# Mutating a minibinder against a methyltransferase

The target is a class I SAM-dependent methyltransferase from Actinomycetes.

Target sequence: MAGPADRIAWAVETMRVDPSDRVLEVGCGHGVAVTLIAEQLDGGRIVGVDRSPKMVAAAARRNAAFVESGVATFHCAELADLDLTGEFDKVLGIHVPVFARGEPARELAALRTRLTRGGLLFLSYQPLEPGHVPSIADRLSAVLNDNGFGVRNVAIADLPSGTTLCVTAEIA

Starting binder: LDIDIDELDGYERVNILYNRRKGVVYLSLRDEDGDYKAYKLPAKSKREVDRFVDKVGERFTLLLQSQSGHYFYYSDRRKR

Here is the predicted structure of the unmutated complex.
Amino acid sequence: MAGPADRIAWAVETMRVDPSDRVLEVGCGHGVAVTLIAEQLDGGRIVGVDRSPKMVAAAARRNAAFVESGVATFHCAELADLDLTGEFDKVLGIHVPVFARGEPARELAALRTRLTRGGLLFLSYQPLEPGHVPSIADRLSAVLNDNGFGVRNVAIADLPSGTTLCVTAEIA
Amino acid sequence: LDIDIDELDGYERVNILYNRRKGVVYLSLRDEDGDYKAYKLPAKSKREVDRFVDKVGERFTLLLQSQSGHYFYYSDRRKR
Repeated sequence: MAGPADRIAWAVETMRVDPSDRVLEVGCGHGVAVTLIAEQLDGGRIVGVDRSPKMVAAAARRNAAFVESGVATFHCAELADLDLTGEFDKVLGIHVPVFARGEPARELAALRTRLTRGGLLFLSYQPLEPGHVPSIADRLSAVLNDNGFGVRNVAIADLPSGTTLCVTAEIA
Repeated sequence: LDIDIDELDGYERVNILYNRRKGVVYLSLRDEDGDYKAYKLPAKSKREVDRFVDKVGERFTLLLQSQSGHYFYYSDRRKR
């Protein structure tokens, strides 16, 4: 896929976005994944959240046409303090540190209240060392299971940019 | 593979990632305290990896295999 980083494109591909999906990206950064998801929506919507005002401003600029049309919206917030109306069919997090190395109970509780019945959470990581992939997958699975989620799948690809994983989870 | 299957005894979780292109298995073992032991093992063929996975399956319960078939996540069935 030309233009976007191959790891971001791959993570979005694993989501199998439906045109009617209501999507949330936590830690949306510059909004590259938002662009890729919004391009697939017809009747659906995407919300991007990042704690950095600079990132949110950049993401909104990148996605200006989608913001104008109402397909995409952005919020500057900490994940644990999310105050969003509505529910989401799919939630994406790319390289969000708290899930892999923190204590994400508050964050996962917030996400759990925002998922629809049958909604899915996608957490994607590309560590510098591919040997870290199995332990990251294990840690993600453990914290998800401890916090009211079940792991549905662990996808792994050997991309040109590096070995990348995406854990798919659902409310247990 | 260059690992004795008995080295897995005492671990709660076994994670196996096979990179066929590079001919390597990344093995990660987690104990009950949440500590990891990791190995990077040369793998000469898919058949060698399949034999190892079969042996692990004799002692551990497969919780998940990736859709690609290259990642295996096991739980200890024999912990007391």

All structures and binding effects described here are predicted by computer, and none has been measured in a lab.

## Design 1: V24R, K44R, K55R

Arginine replaces binder V24 in strand 2, K44 in a loop and K55 in helix 2, none of which steadily touches the target. In our computational screen, these mutations are predicted to leave binding about the same.

The arginines make no lasting contact either, which likely explains the indifference. The starting binder remains the working design.

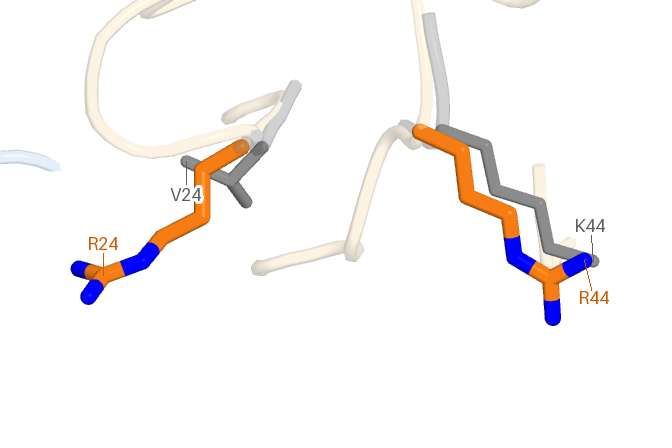
V24R and K44R, with old side chains in gray and new ones in orange; target residues, blue in the close-ups, are too distant to appear here. Each close-up shows one of several predicted models, with close polar atoms joined by dashes; only those that persist from model to model count as bonds in the text.

## Design 2: N15L, R30K, Q67R

Binder N15, in strand 1, rests on target P134 and hydrogen-bonds to target D138. Binder R30, in strand 2, forms a salt bridge with that same aspartate, and Q67, in strand 4, touches target N153. Following these mutations, the binder is expected to bind more weakly.

Its placement on the target is uncertain, so new contacts can't be read. Disturbing the partners of target D138 may be the cost: lysine keeps arginine's charge but has less reach. The mutations are dropped.

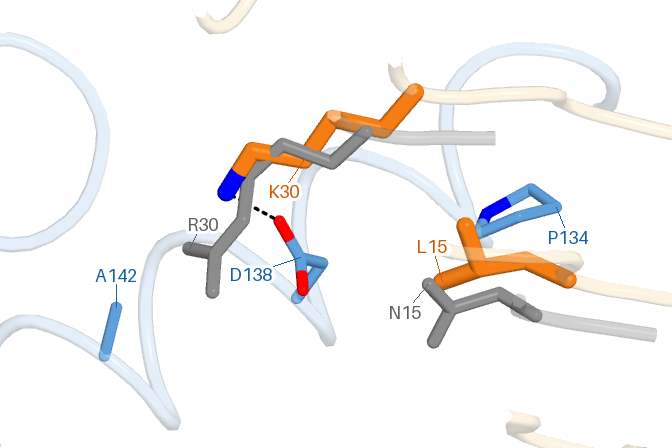
N15L and R30K beside target P134, D138 and A142.

## Design 3: N15L, S28P, R30Y

Binder N15 and R30, both partners of target D138, change along with S28, a strand 2 residue lying against target P134. This combination probably impairs binding severely.

No reliable bound arrangement emerges. Tyrosine cannot form a salt bridge, and proline lacks the backbone NH that helps strands pair, so both interface and fold may suffer. The starting binder stays.

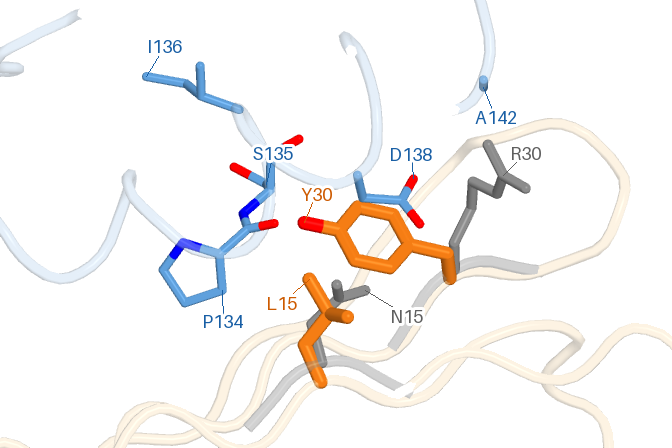
R30Y and N15L laid onto the earlier pose, near target P134, S135 and D138.

## Design 4: A38H, R51E, Y71F

Binder Y71, in strand 5, sits on a nonpolar patch formed by target P134, A137, V154 and I156. Binder A38 (strand 3) and R51 (helix 2) have no regular target partners. Relative to the working design, this variant is predicted to bind better.

Binder H38 now reaches target H132, and binder R13 gains a salt bridge to target D138. Neither E51 nor F71 holds a steady contact, and binder Y73 leaves target S141. The gains may outweigh the lost packing, though no single mutation can take the credit. All three carry forward.

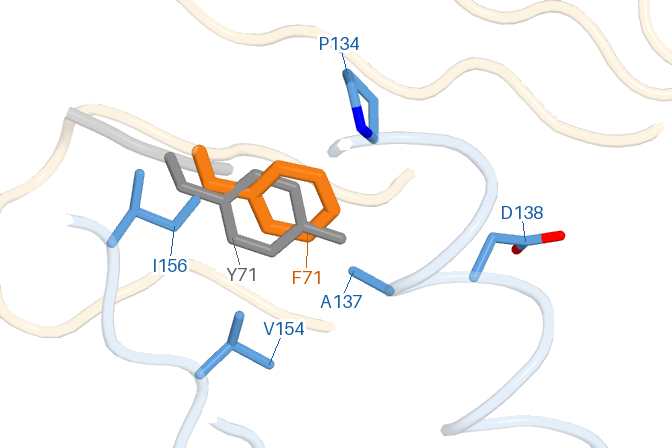
Y71F with target P134, A137, V154 and I156.

## Design 5: R13D, Q67H, Y73D

Binder R13, in strand 1, holds the new salt bridge to target D138, while Q67 and Y73 (strand 5) have no consistent contact at this stage. Under these mutations, computed affinity goes down sharply.

The complex can't be modelled with confidence. A plausible cause is charge, since R13D turns attraction to target D138 into repulsion and Y73D adds another acid to the sheet. None is kept.

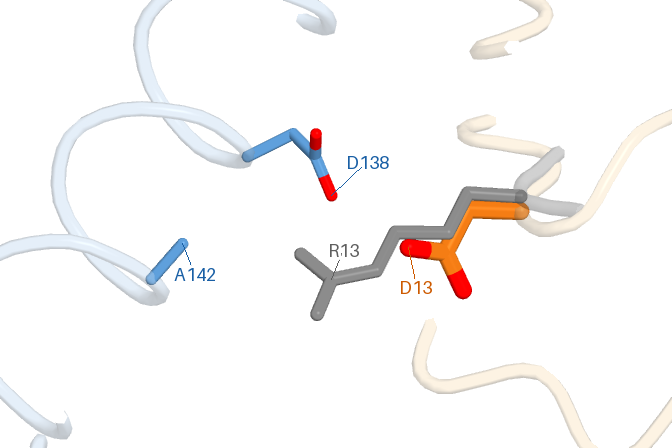
R13D superimposed on the earlier pose, with target D138 and A142.

## Design 6: D76L

Here a lone mutation is examined, at a binder strand 5 aspartate with no stable target contact. Predicted binding is greatly enhanced by it.

The leucine doesn't engage the target either, but contacts shift elsewhere. Binder S28 hydrogen-bonds to the backbone of target S135, binder H70 hydrogen-bonds to target D158, and binder F71 settles against target A157. Binder K22 loses its salt bridge to target D158.

The effect seems indirect. Leucine suits a β-strand better than aspartate and removes a negative charge, which may help the sheet sit on the target. D76L joins the working design.

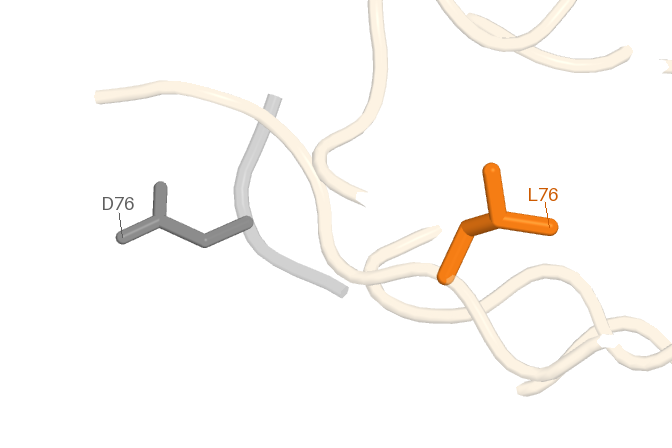
D76L with the old binder laid onto the new pose and no target residue near enough to draw.

## Design 7: Y36S, L64W, S75H

Binder Y36, in strand 3, lies against target S135 and D138, hydrogen-bonding to the serine's backbone and to the aspartate. Binder L64 (strand 4) touches target V154, and binder S75 (strand 5) grazes target D138. In our screen, the mutations are predicted to weaken binding substantially.

Binder W64 spreads across target R152, N153 and V154, and H75 meets target D138, but S36 only brushes target S135. The binder's R13 salt bridge and S28 hydrogen bond also vanish. Added bulk apparently can't replace these polar links, and the variant is discarded.

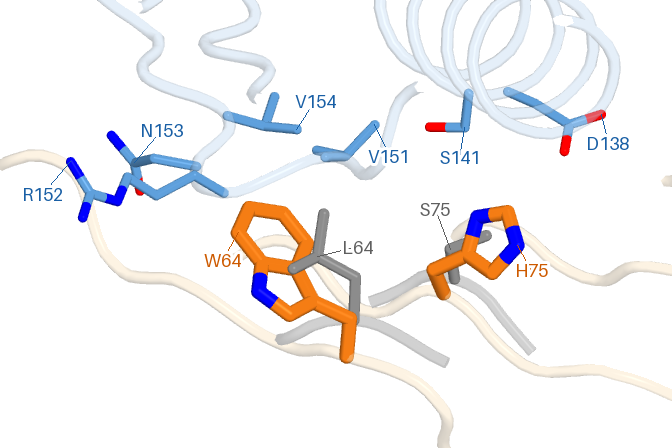
L64W and S75H near target D138, R152, N153 and V154.

## Design 8: R13L, N15I, Y73R

Binder R13 pairs with target D138, and binder N15 touches target P134 and D138. In the current working design, Y73 covers the target's nonpolar patch of P134, A137, V154 and I156. Following the mutations, the modelled binder binds far more weakly.

I15 preserves the asparagine's contacts, but L13 loses the salt bridge and R73 retains only target V154. Binder S28 also lifts away, although K22 regains its bridge to target D158. The lost charge pair at position 13 and poorer coverage of the patch are the likely culprits. The working design stands.

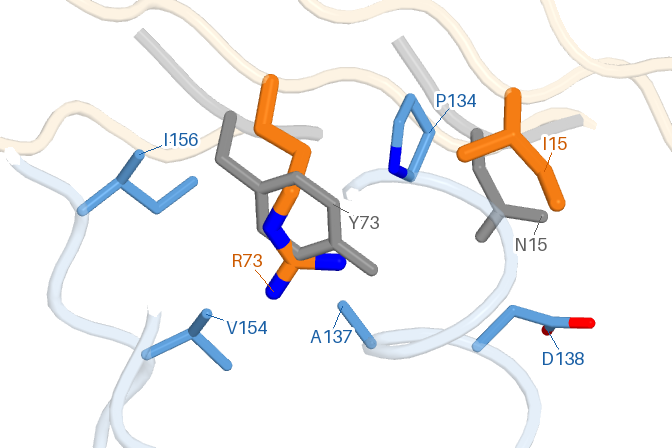
Y73R and N15I with target P134, A137, D138, V154 and I156.

## Design 9: N15G, K22E, Y73N

Binder N15 leans on target P134 and D138, binder loop residue K22 skims target D158, and Y73 covers the nonpolar patch. By prediction, these mutations probably impair binding badly.

There is no trustworthy model of the complex. Glycine tends to destabilize strands, glutamate could repel target D158, and asparagine is small and polar for a greasy surface. Any of these might contribute, and all are left behind.

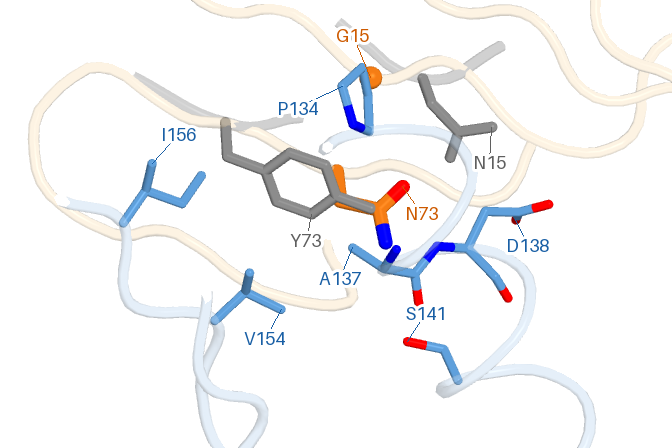
Y73N and N15G placed on the earlier pose, near target P134, D138, V154 and I156.

## Design 10: R21N, Y36H, Y73E

Binder loop residue R21 forms a salt bridge with target D158, binder Y36 grips target S135 and D138, and Y73 occupies the nonpolar patch. Relative to the working design, this variant is expected to bind much worse.

Its position on the target is unresolved. The mutations remove a favorable charge, shorten a hydrogen-bonding side chain and offer an acid to a hydrophobic surface, all plausible liabilities. Nothing carries forward.

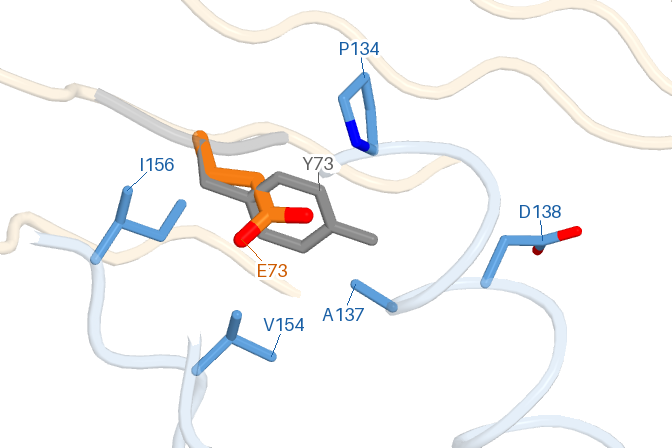
Y73E overlaid on the earlier pose, with target P134, A137, V154 and I156.

## Design 11: Y26I, S68I, Y73W

Binder Y26, in strand 2, rests on target P130 and G131. Binder S68, in strand 4, touches target A155 and I156 and hydrogen-bonds to the latter's backbone, while Y73 fills the neighboring patch. Under these mutations, predicted affinity falls steeply.

No dependable pose is available to explain why. Isoleucine lacks serine's hydroxyl, and tryptophan may be too large, suggesting that hydrophobicity alone isn't enough. The working design is unchanged.

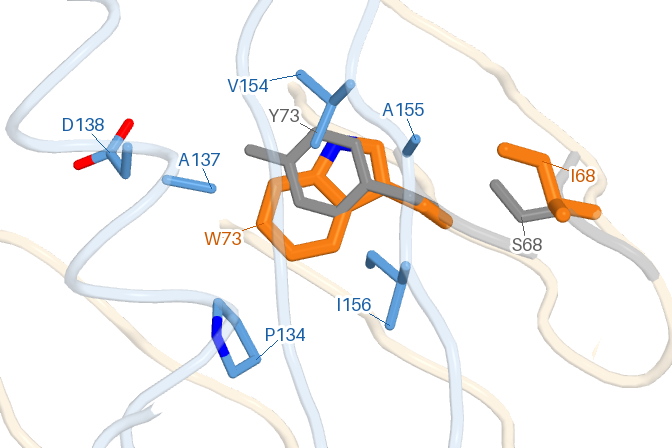
Y73W and S68I near target P134, V154, A155 and I156.

## Design 12: Y26E, R30V, H38F

Here the mutations fall on binder Y26, against target P130 and G131; binder R30, paired with target D138; and binder H38, against target H132. Computed binding is diminished by them.

E26 keeps only target G131, V30 scarcely reaches target D138, and binder N19 loses its hydrogen bond to target D158. F38 adds contact with target S135, and binder N15 recovers its hydrogen bond to target D138, but these seemingly don't repay the losses. The set is dropped.

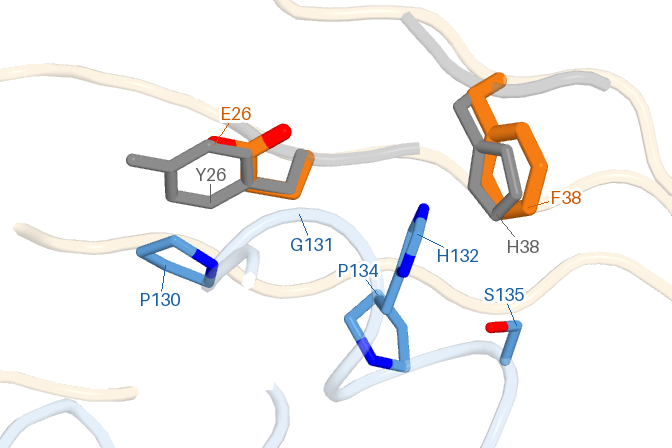
H38F and Y26E beside target P130, G131, H132 and S135.

## Design 13: V24I, S28A, E32K

Binder S28 touches target P134 and S135 and hydrogen-bonds to the latter's backbone. Binder V24 and loop residue E32 make no persistent contact. In our computational screen, these mutations are predicted to strengthen binding.

A28 gives up the hydrogen bond but keeps the packing, while binder H38 now touches and hydrogen-bonds to target S135. The smaller alanine may let the histidine settle in. I24 and K32 stay off the target, though they could help indirectly. All three enter the working design.

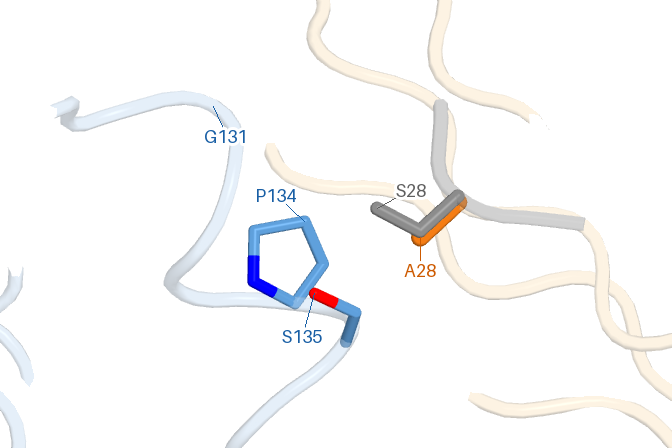
S28A with target G131, P134 and S135.

## Design 14: N15M

Binder N15 lies against target P134 and D138. Following its change to methionine, the binder is predicted to bind about as strongly as before.

Methionine touches the same residues, so this position apparently needn't be polar. That hints that earlier losses involving N15 may owe more to the accompanying mutations. Asparagine is retained.

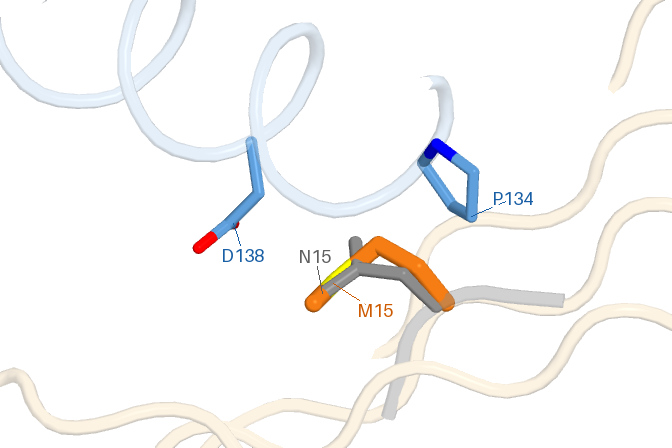
N15M next to target P134 and D138.

## Design 15: N15T, Y36L, Y73L

Binder N15 contacts target P134 and D138, and binder Y73 spans the nonpolar patch. Binder Y36 lies on target S135 and D138, hydrogen-bonding to that aspartate and the backbone of target R139. The modelling indicates that these mutations probably impair binding.

Each replacement reaches less: T15 keeps target P134, L36 keeps target S135 without hydrogen bonds, and L73 keeps target V154 and I156. Leucine seems too short to stand in for these tyrosines. The mutations are not adopted.

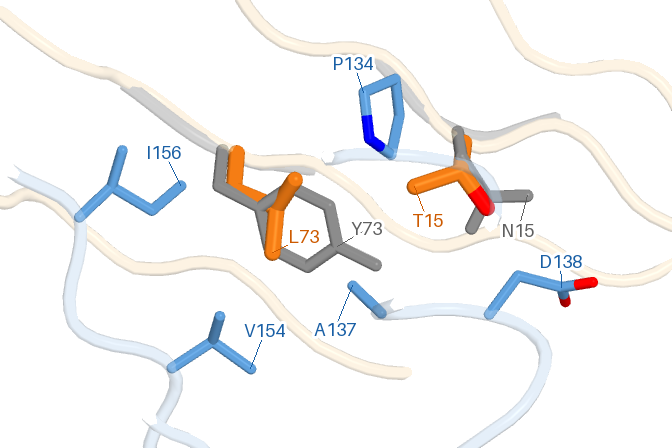
Y73L and N15T with target P134, A137, D138, V154 and I156.

## What this target wants from a binder

The best overall is design 13, predicted to bind far better than the start. It carries V24I, S28A, E32K, A38H, R51E, Y71F and D76L.

Final binder: LDIDIDELDGYERVNILYNRRKGIVYLALRDKDGDYKHYKLPAKSKREVDEFVDKVGERFTLLLQSQSGHFFYYSLRRKR

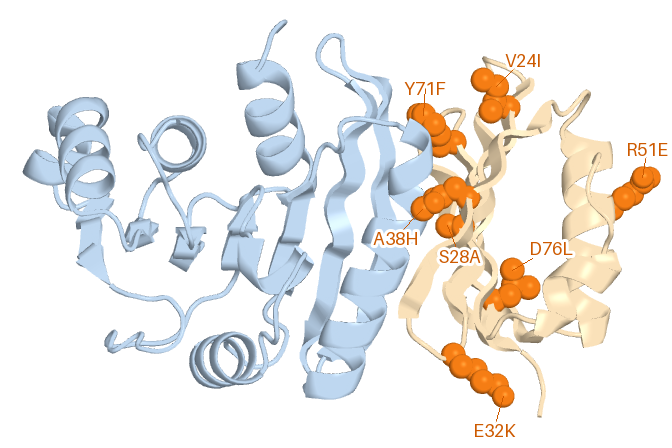
The final complex, with the target in pale blue, the binder in pale orange and side chains that differ from the start as orange spheres.

The predictions favor a binder sheet that surrounds target D138 with complementary partners: arginines at binder positions 13 and 30, and a hydrogen-bonding tyrosine at 36. Along the same helical stretch, they favor a small residue at binder 28 against target P134 and S135, histidine at 38 beside target H132 and S135, and tyrosine at 26 over target P130 and G131. Binder position 15 accepts asparagine or methionine.

Where the target's helix meets its strand, the favored chemistry is nonpolar. Binder Y73 spans target P134, A137, V154 and I156, supported by binder L17, L64 and F71. Binder S66 and S68 hydrogen-bond to the target strand's backbone, and binder N19 to target D158. Leucine is strongly preferred to aspartate at binder 76, even without direct contact.

The predictions argue against removing the charged and tyrosine partners of target D138, placing acids near it or target D158, putting proline or glycine into the binder's strands, and replacing binder Y73. These warnings come from combined mutations, so the blame on any one residue remains an inference.